Mutating an antibody Fv against the bacterial cold shock protein CspC

The target, CspC, has this sequence: MPQGSIKKLTDKGFGFIDLGNGKDLFFHASALQNTSFEELYEGQQVEFTEGQGPKGPRAEDVTPA

The starting Fv, numbered sequentially along each chain, is: VH: EVQLVESGGGLVQPGGSLRLSCAASGYNFELSSVNWVRQAPGKGLEWVGDIFPQLNLINYNQNFKDRFTISRDKSKNTAYLQMNSLRAEDTAVYYCARILFDPNSPLVFDYWGQGTLVTVSS VL: DIQMTQSPSSLSASVGDRVTITCRASESIDDDDGNYLNWFQQKPGKAPKLLIYSVDKLESGVPSRFSGSGSGTDFTLTISSLQPEDFATYYCHQFGNTTDAFGQGTKVEIK

Modelled complex:
Amino acid sequence: MPQGSIKKLTDKGFGFIDLGNGKDLFFHASALQNTSFEELYEGQQVEFTEGQGPKGPRAEDVTPA
Amino acid sequence: EVQLVESGGGLVQPGGSLRLSCAASGYNFELSSVNWVRQAPGKGLEWVGDIFPQLNLINYNQNFKDRFTISRDKSKNTAYLQMNSLRAEDTAVYYCARILFDPNSPLVFDYWGQGTLVTVSS
Amino acid sequence: DIQMTQSPSSLSASVGDRVTITCRASESIDDDDGNYLNWFQQKPGKAPKLLIYSVDKLESGVPSRFSGSGSGTDFTLTISSLQPEDFATYYCHQFGNTTDAFGQGTKVEIK
Repeated sequence: MPQGSIKKLTDKGFGFIDLGNGKDLFFHASALQNTSFEELYEGQQVEFTEGQGPKGPRAEDVTPA
Repeated sequence: EVQLVESGGGLVQPGGSLRLSCAASGYNFELSSVNWVRQAPGKGLEWVGDIFPQLNLINYNQNFKDRFTISRDKSKNTAYLQMNSLRAEDTAVYYCARILFDPNSPLVFDYWGQGTLVTVSS
Repeated sequence: DIQMTQSPSSLSASVGDRVTITCRASESIDDDDGNYLNWFQQKPGKAPKLLIYSVDKLESGVPSRFSGSGSGTDFTLTISSLQPEDFATYYCHQFGNTTDAFGQGTKVEIK
């Protein structure tokens, strides 16, 4: 499972995962598994699968690492 | 089919209150946002605020935060705009608009209601 | 909060003309921060209609004569060959990670 750290959580229920390579991966609260958006924090390690969206890849099945 | 229907507009006196409703159908209400946008006669569009119903995340244009309250009733697939201490400058058509939160969808206002007119006049 | 300033406030043009409308943001709009720039068309008595999303992406069913461009704080909507049905008011819209903003609008009139 790919891993990254949460870089940004927005007030609208979406955020970005830092992949550690200078690229960030978008996720929406609807992609969360075994957690809730309000429990997340910036810097938290997460696992995910990569999916596709209108602006390129998005994280799916996002779960605490 | 996706539908958004605003209701609750009408004539109200200055200092009064009014609650607008945005009834949604044809999609998963909880996995989308409802956005309130208003337009005074002959004027431009003004974003009022939004709600993400699943998490009850609510954001306001700072100009309205002290007088307007956004809420929802998930069992009715409805968002509300409670407007208090109304003034003549709040006279406008009030629209609700949707953003669908789906991994394959852009974050855009893809559906709008027809609007409901609020007139604040003595 | 980001403010959007549109220019011009109105314009008159002939059918077939190239029309350019600009929008300037008070802060850089960066989609990596969850801030996006869109364009809407509105005709009298109607709700706004999405034309362009994420700066330069054309909404389904929108004619290809509409295009968007820009980055940072400066963005442009172009109509390459103005048609009679393009008589309308156009708005830029910043979808923000906290709050949104619209430009004040540009009224396009056919000579």

All structures and binding outcomes here are computational predictions, and none comes from an assay.

Round 1 combines heavy-chain L57Y in CDR-H2 with light-chain D31S+Y36H in CDR-L1. The starting Fv has no reliable pose, so the old residues' contacts are unknown. Against the target, the variant is predicted to perform worse than the parent sequence. Its pose is also uncertain, leaving the decline unexplained.

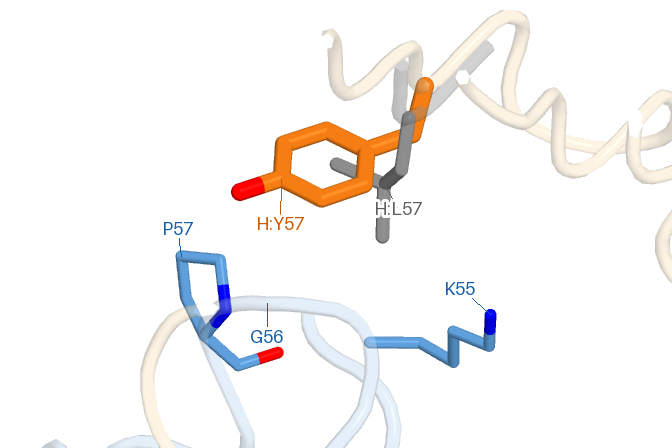
Heavy-chain L57Y near target Lys55, Gly56 and Pro57, with the old Fv overlaid on the new pose (old side chain gray, new orange, target blue). Dashes in these pictures mark polar contacts in a single prediction; the discussion ignores those that don't recur across predictions.

Round 2 tries heavy-chain L57I+D102V, the latter in CDR-H3, and light-chain Y36F, again without known contacts. Swapping these in is expected to leave binding about equally strong. No dependable pose emerges, and the starting sequence remains the parent.

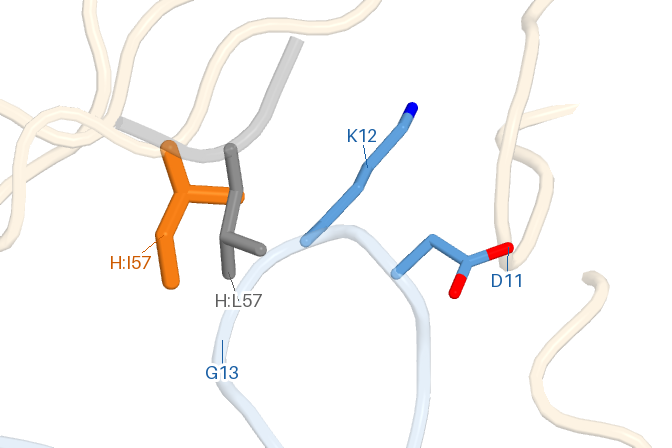
Heavy-chain L57I near target Asp11, Lys12 and Gly13.

Round 3 makes heavy-chain L57R and light-chain D33E+T98S, in CDR-L1 and CDR-L3, on the same unplaced Fv. Grafting them on improves its predicted grip, and this variant becomes the parent sequence. Heavy-chain Arg57 packs against target Asp11 and Phe37, light-chain Glu33 forms a salt bridge with target Lys8, and light-chain Ser98 hydrogen-bonds to target Asp11. Complementary charges plausibly help settle the pose, though no mutation can be credited alone.

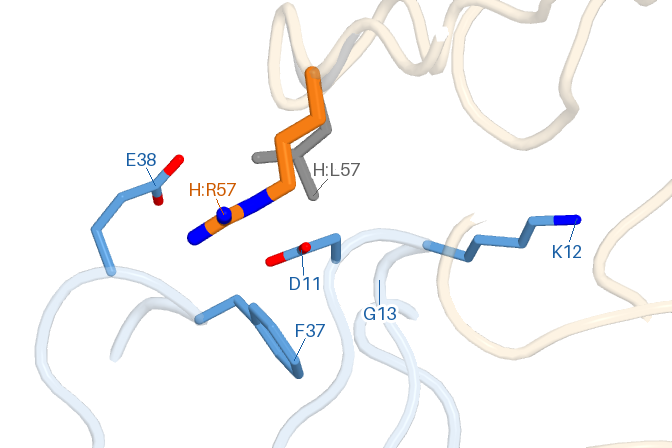
Heavy-chain L57R near target Asp11, Phe37 and Glu38.

Round 4 introduces heavy-chain F52R in CDR-H2 and light-chain G96N+S98R in CDR-L3. Phe52 grazes target Lys12 and Gly13, Gly96 makes a backbone hydrogen bond with target Lys12, and Ser98 bonds to target Asp11. The variant is predicted to perform far worse than the parent sequence. Its pose is unreliable, perhaps because two added positive charges are unwelcome near that lysine.

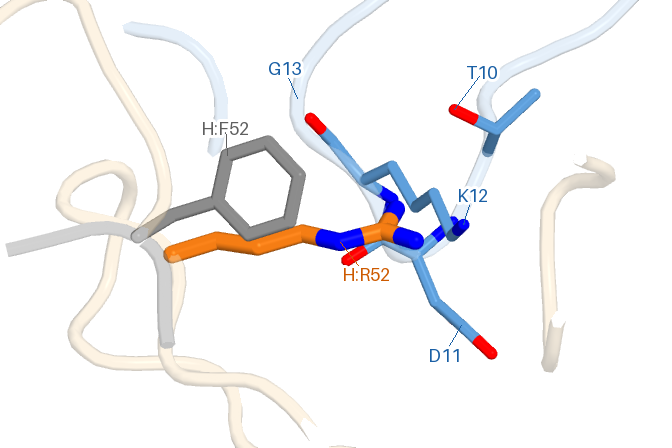
Heavy-chain F52R, overlaid on the parent pose, near target Asp11, Lys12 and Gly13.

Round 5 pairs heavy-chain L107Y in CDR-H3 with light-chain F95L+D100F in CDR-L3. Leu107 rests on target Phe26, Phe95 lies against target Lys12 and Phe14, and Asp100 forms a salt bridge with that lysine. These mutations are expected to make a weaker binder. The pose becomes uncertain, and giving up both an acidic partner and an aromatic neighbor of target Lys12 is one likely cost.

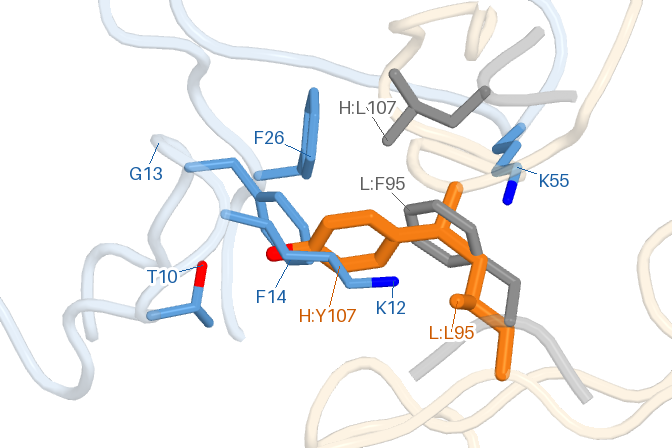
Heavy-chain L107Y and light-chain F95L, overlaid on the parent pose, near target Lys12, Phe14 and Phe26.

Round 6 makes heavy-chain P103K+P106G in CDR-H3 and light-chain N97I in CDR-L3. Pro103 has a backbone hydrogen bond with target Arg58, and Pro106 packs against target Pro54. Asn97 touches target Thr10 and bonds backbone to backbone with target Asp11. The modelled grip improves greatly, making this the new parent sequence.

The new residues themselves touch little: Lys103 has no lasting contact, Gly106 brushes target Pro54 and Lys55, and Ile97 keeps only the Thr10 packing. The pose shifts, however. Heavy-chain Leu31 gains target His28 and Ala29, and heavy-chain Phe52 gains target Phe37, while some contacts with target His28, Lys55 and Arg58 disappear. Removing two rigid prolines may let CDR-H3 reseat the Fv, although their effect is not separated from that of N97I.

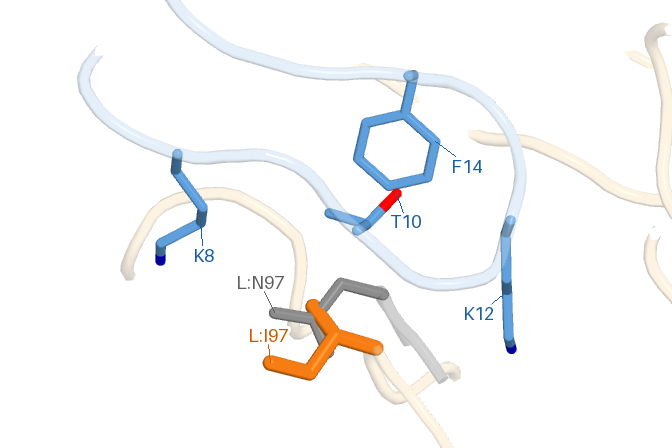
Light-chain N97I near target Lys8, Thr10, Lys12 and Phe14.

Round 7 tests heavy-chain V108R in CDR-H3 and light-chain D31E+N35S in CDR-L1, none at a position in steady contact. The variant is computed to perform worse than the parent sequence. Arg108 finds no partner, Glu31 skims target Lys55, and Ser35 makes a backbone hydrogen bond with it. The pose moves, and losing heavy-chain contacts with target Phe14, His28 and Phe37 may outweigh the new ones.

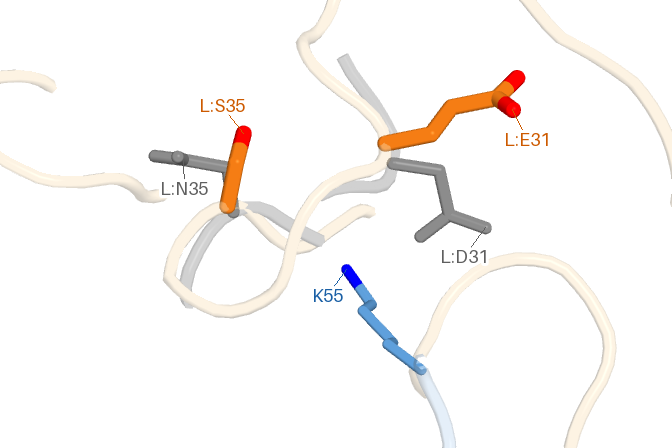
Light-chain D31E+N35S near target Lys55, with the parent overlaid on the new pose.

Round 8 combines heavy-chain L100Y+S105T in CDR-H3 with light-chain I97Y. Leu100 packs against target Phe14 and Phe26, and Ile97 against target Thr10. Ser105 bonds backbone to backbone with target Lys55 and Gly56 and touches Arg58. Predicted binding is much weaker. Tyr97 spreads across target Lys8, Thr10, Phe14 and Phe16, but Tyr100 loses steady contact and Thr105 only grazes target Pro54. The added aromatic packing apparently cannot compensate in the shifted pose.

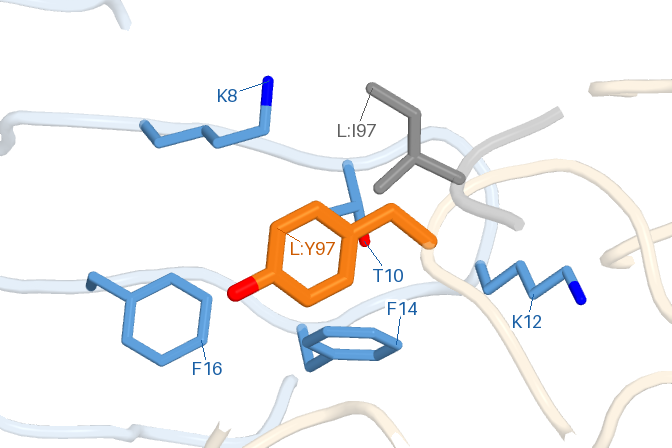
Light-chain I97Y near target Lys8, Thr10, Phe14 and Phe16.

Round 9 makes heavy-chain S33T+L100Y and light-chain E33D. Ser33, in CDR-H1, brushes target Asp11 and Lys12, Leu100 meets the two target phenylalanines, and Glu33 now has a backbone hydrogen bond with target Lys8. The modelled grip loosens sharply. Thr33 and the shortened Asp33 make only glancing contacts, and Tyr100 again has no stable partner. The repetition suggests that a bulky, polar-tipped ring fits poorly where leucine sits.

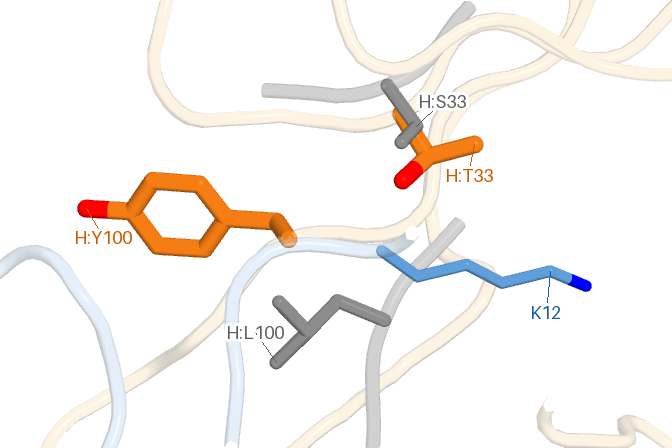
Heavy-chain S33T+L100Y near target Lys12, with the parent overlaid on the new pose.

Round 10 introduces heavy-chain L31Y+F52W+N59Y across CDR-H1 and CDR-H2. Leu31 has a backbone hydrogen bond with target His28 and packs against Ala29 and Ser30. Phe52 covers target Asp11, Lys12, Gly13 and Phe37, while Asn59 grazes target Asp11. The variant is predicted to perform far worse than the parent sequence. It has no trustworthy pose, possibly because three larger side chains crowd a close fit.

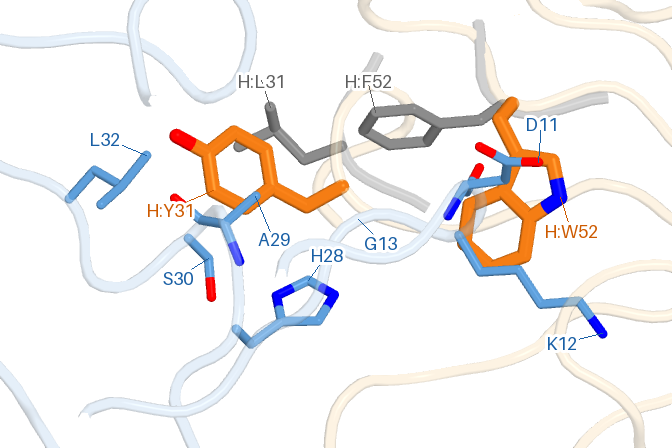
Heavy-chain L31Y+F52W, overlaid on the parent pose, near target Lys12, Gly13, His28 and Ala29.

Round 11 tries light-chain E33Y+G34H+F95L. Glu33 bonds with target Lys8, neighboring Gly34 skims target Phe14, and Phe95 packs against target Lys12 and Phe14. Swapping these in is expected to leave a far weaker binder. Tyr33 and His34 reach target Phe16 and Phe14 respectively, but the Lys8 bond is gone and Leu95 only brushes target Lys12. Holding those lysines may matter more than adding ring contacts.

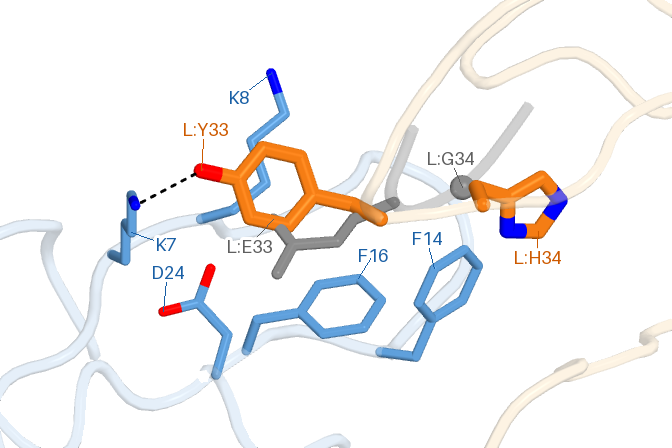
Light-chain E33Y+G34H near target Lys8, Phe14 and Phe16.

Round 12 makes heavy-chain L31F+R57P+D102L. Leu31 contacts target His28 through Ser30, Arg57 now forms a salt bridge with target Asp11, and Asp102 lies against target Phe26. The predicted grip loosens greatly, and no reliable pose remains. Proline cannot supply the salt bridge and may distort CDR-H2, though either other mutation could contribute.

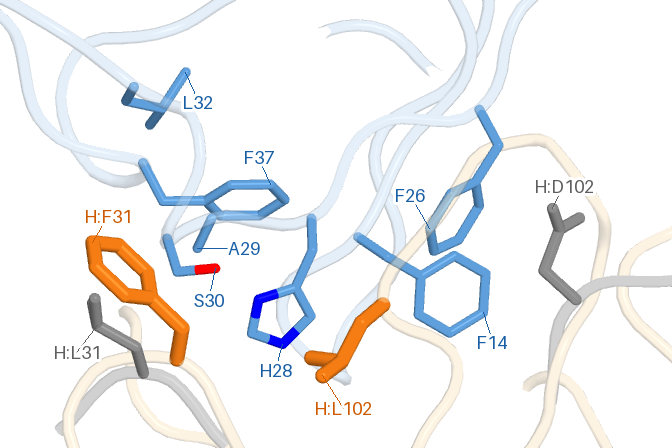
Heavy-chain L31F+D102L, overlaid on the parent pose, near target Phe26, His28 and Ala29.

Round 13 joins heavy-chain G106S+F109V in CDR-H3 with light-chain Y36H. Gly106 lightly touches target Pro54 and Lys55, Phe109 packs against target His28, and Tyr36 grazes target Phe16. The variant is computed to perform far worse than the parent sequence. Its pose is uncertain, but serine may restrict the loop, and valine may be too short to reach the histidine.

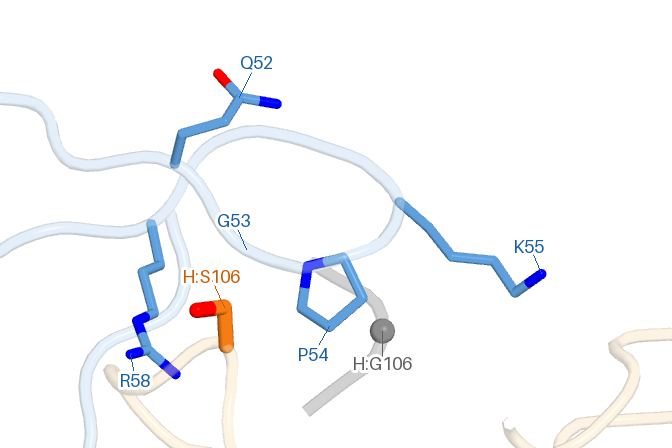
Heavy-chain G106S, overlaid on the parent pose, near target Pro54, Lys55 and Arg58.

Round 14 tests heavy-chain S32L+F52L and light-chain E33A. Ser32, in CDR-H1, brushes target His28, Phe52 bridges the target's Asp11 turn and Phe37, and Glu33 bonds with target Lys8. The result is expected to be a much weaker binder, with no dependable pose. Arginine, tryptophan and leucine at heavy-chain 52 have all accompanied large declines, hinting that phenylalanine's size and flatness suit this spot.

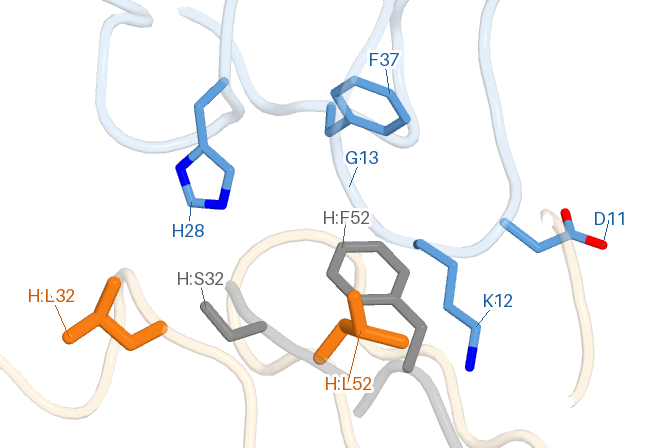
Heavy-chain S32L+F52L near target Lys12, Gly13, His28 and Phe37.

Round 15 makes heavy-chain D50T+L55V+L107F. In CDR-H2, Asp50 forms a salt bridge with target Lys12 and Leu55 packs against target Glu38, while Leu107 rests on target Phe26. The modelled grip is far looser. In a different pose, Thr50 has no steady contact, Val55 meets target Gly13 and Phe37, and Phe107 meets target Phe14 and His28. Losing the salt bridge may remove an anchor that orients the Fv.

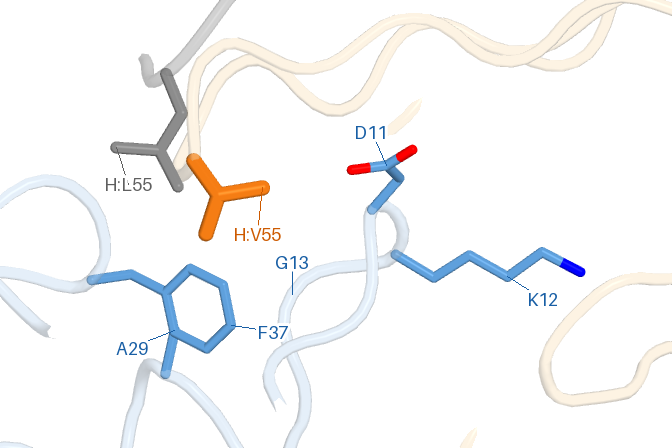
Heavy-chain L55V near target Gly13, Ala29 and Phe37, with the parent overlaid on the new pose.

Round 16 combines heavy-chain S105W+F109L with light-chain E33M. Ser105 bonds with the backbone of target Lys55 and Gly56, Phe109 touches target His28, and Glu33 bonds with target Lys8. The variant is predicted to perform far worse than the parent sequence. Trp105 packs against target Phe26 instead, Leu109 loses contact, and Met33 merely rests on target Lys8. Light-chain Leu58 also loses its backbone bond with target Lys55. Trading hydrogen bonds for nonpolar contact seems to suit these edges poorly.

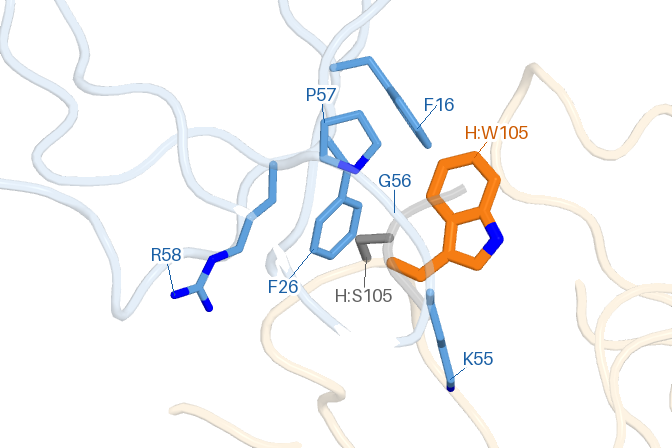
Heavy-chain S105W near target Phe26, Lys55, Gly56 and Arg58.

The best design is therefore the round 6 variant, carrying heavy-chain L57R+P103K+P106G and light-chain D33E+N97I+T98S. It is predicted to bind far better than the start, with moderate confidence in its interface.

Its sequence is: VH: EVQLVESGGGLVQPGGSLRLSCAASGYNFELSSVNWVRQAPGKGLEWVGDIFPQLNRINYNQNFKDRFTISRDKSKNTAYLQMNSLRAEDTAVYYCARILFDKNSGLVFDYWGQGTLVTVSS VL: DIQMTQSPSSLSASVGDRVTITCRASESIDDDEGNYLNWFQQKPGKAPKLLIYSVDKLESGVPSRFSGSGSGTDFTLTISSLQPEDFATYYCHQFGISTDAFGQGTKVEIK

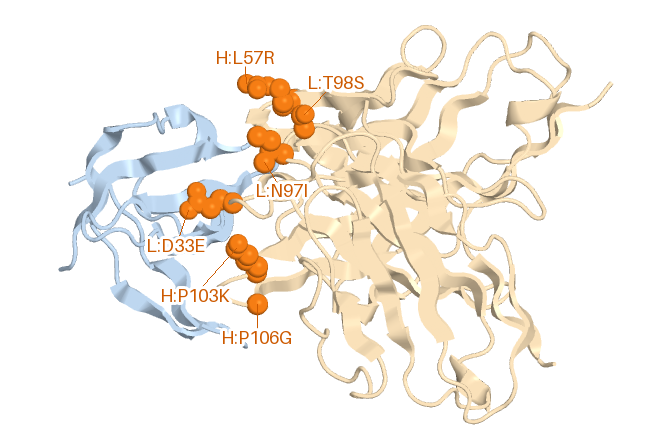
The final complex, with the target pale blue, the Fv pale orange and mutated side chains as orange spheres.

The predictions favor a binder that matches the target's charges and covers its exposed rings with well-fitted hydrophobic side chains. Target Lys12 takes two acidic partners, heavy-chain Asp50 and light-chain Asp100, while target Asp11 takes heavy-chain Arg57. Near target Lys8, glutamate is preferred at light-chain 33. Heavy-chain Leu100 and Leu107 cover the target's Phe14 and Phe26 patch, and heavy-chain Leu31 fits beside target Ala29. Phenylalanine is favored at heavy-chain 52 and 109 and light-chain 95, facing target Phe37, His28 and Phe14 respectively.

The models also favor a CDR-H3 without its two prolines, with small residues at 105 and 106, and with Asn104 and Ser105 bonding backbone to backbone around target Gly56. They disfavor replacing the contact leucines with aromatics, resizing those phenylalanines, and giving up salt bridges or backbone bonds for more packing. Because every round changes several residues, each single-position preference remains an inference.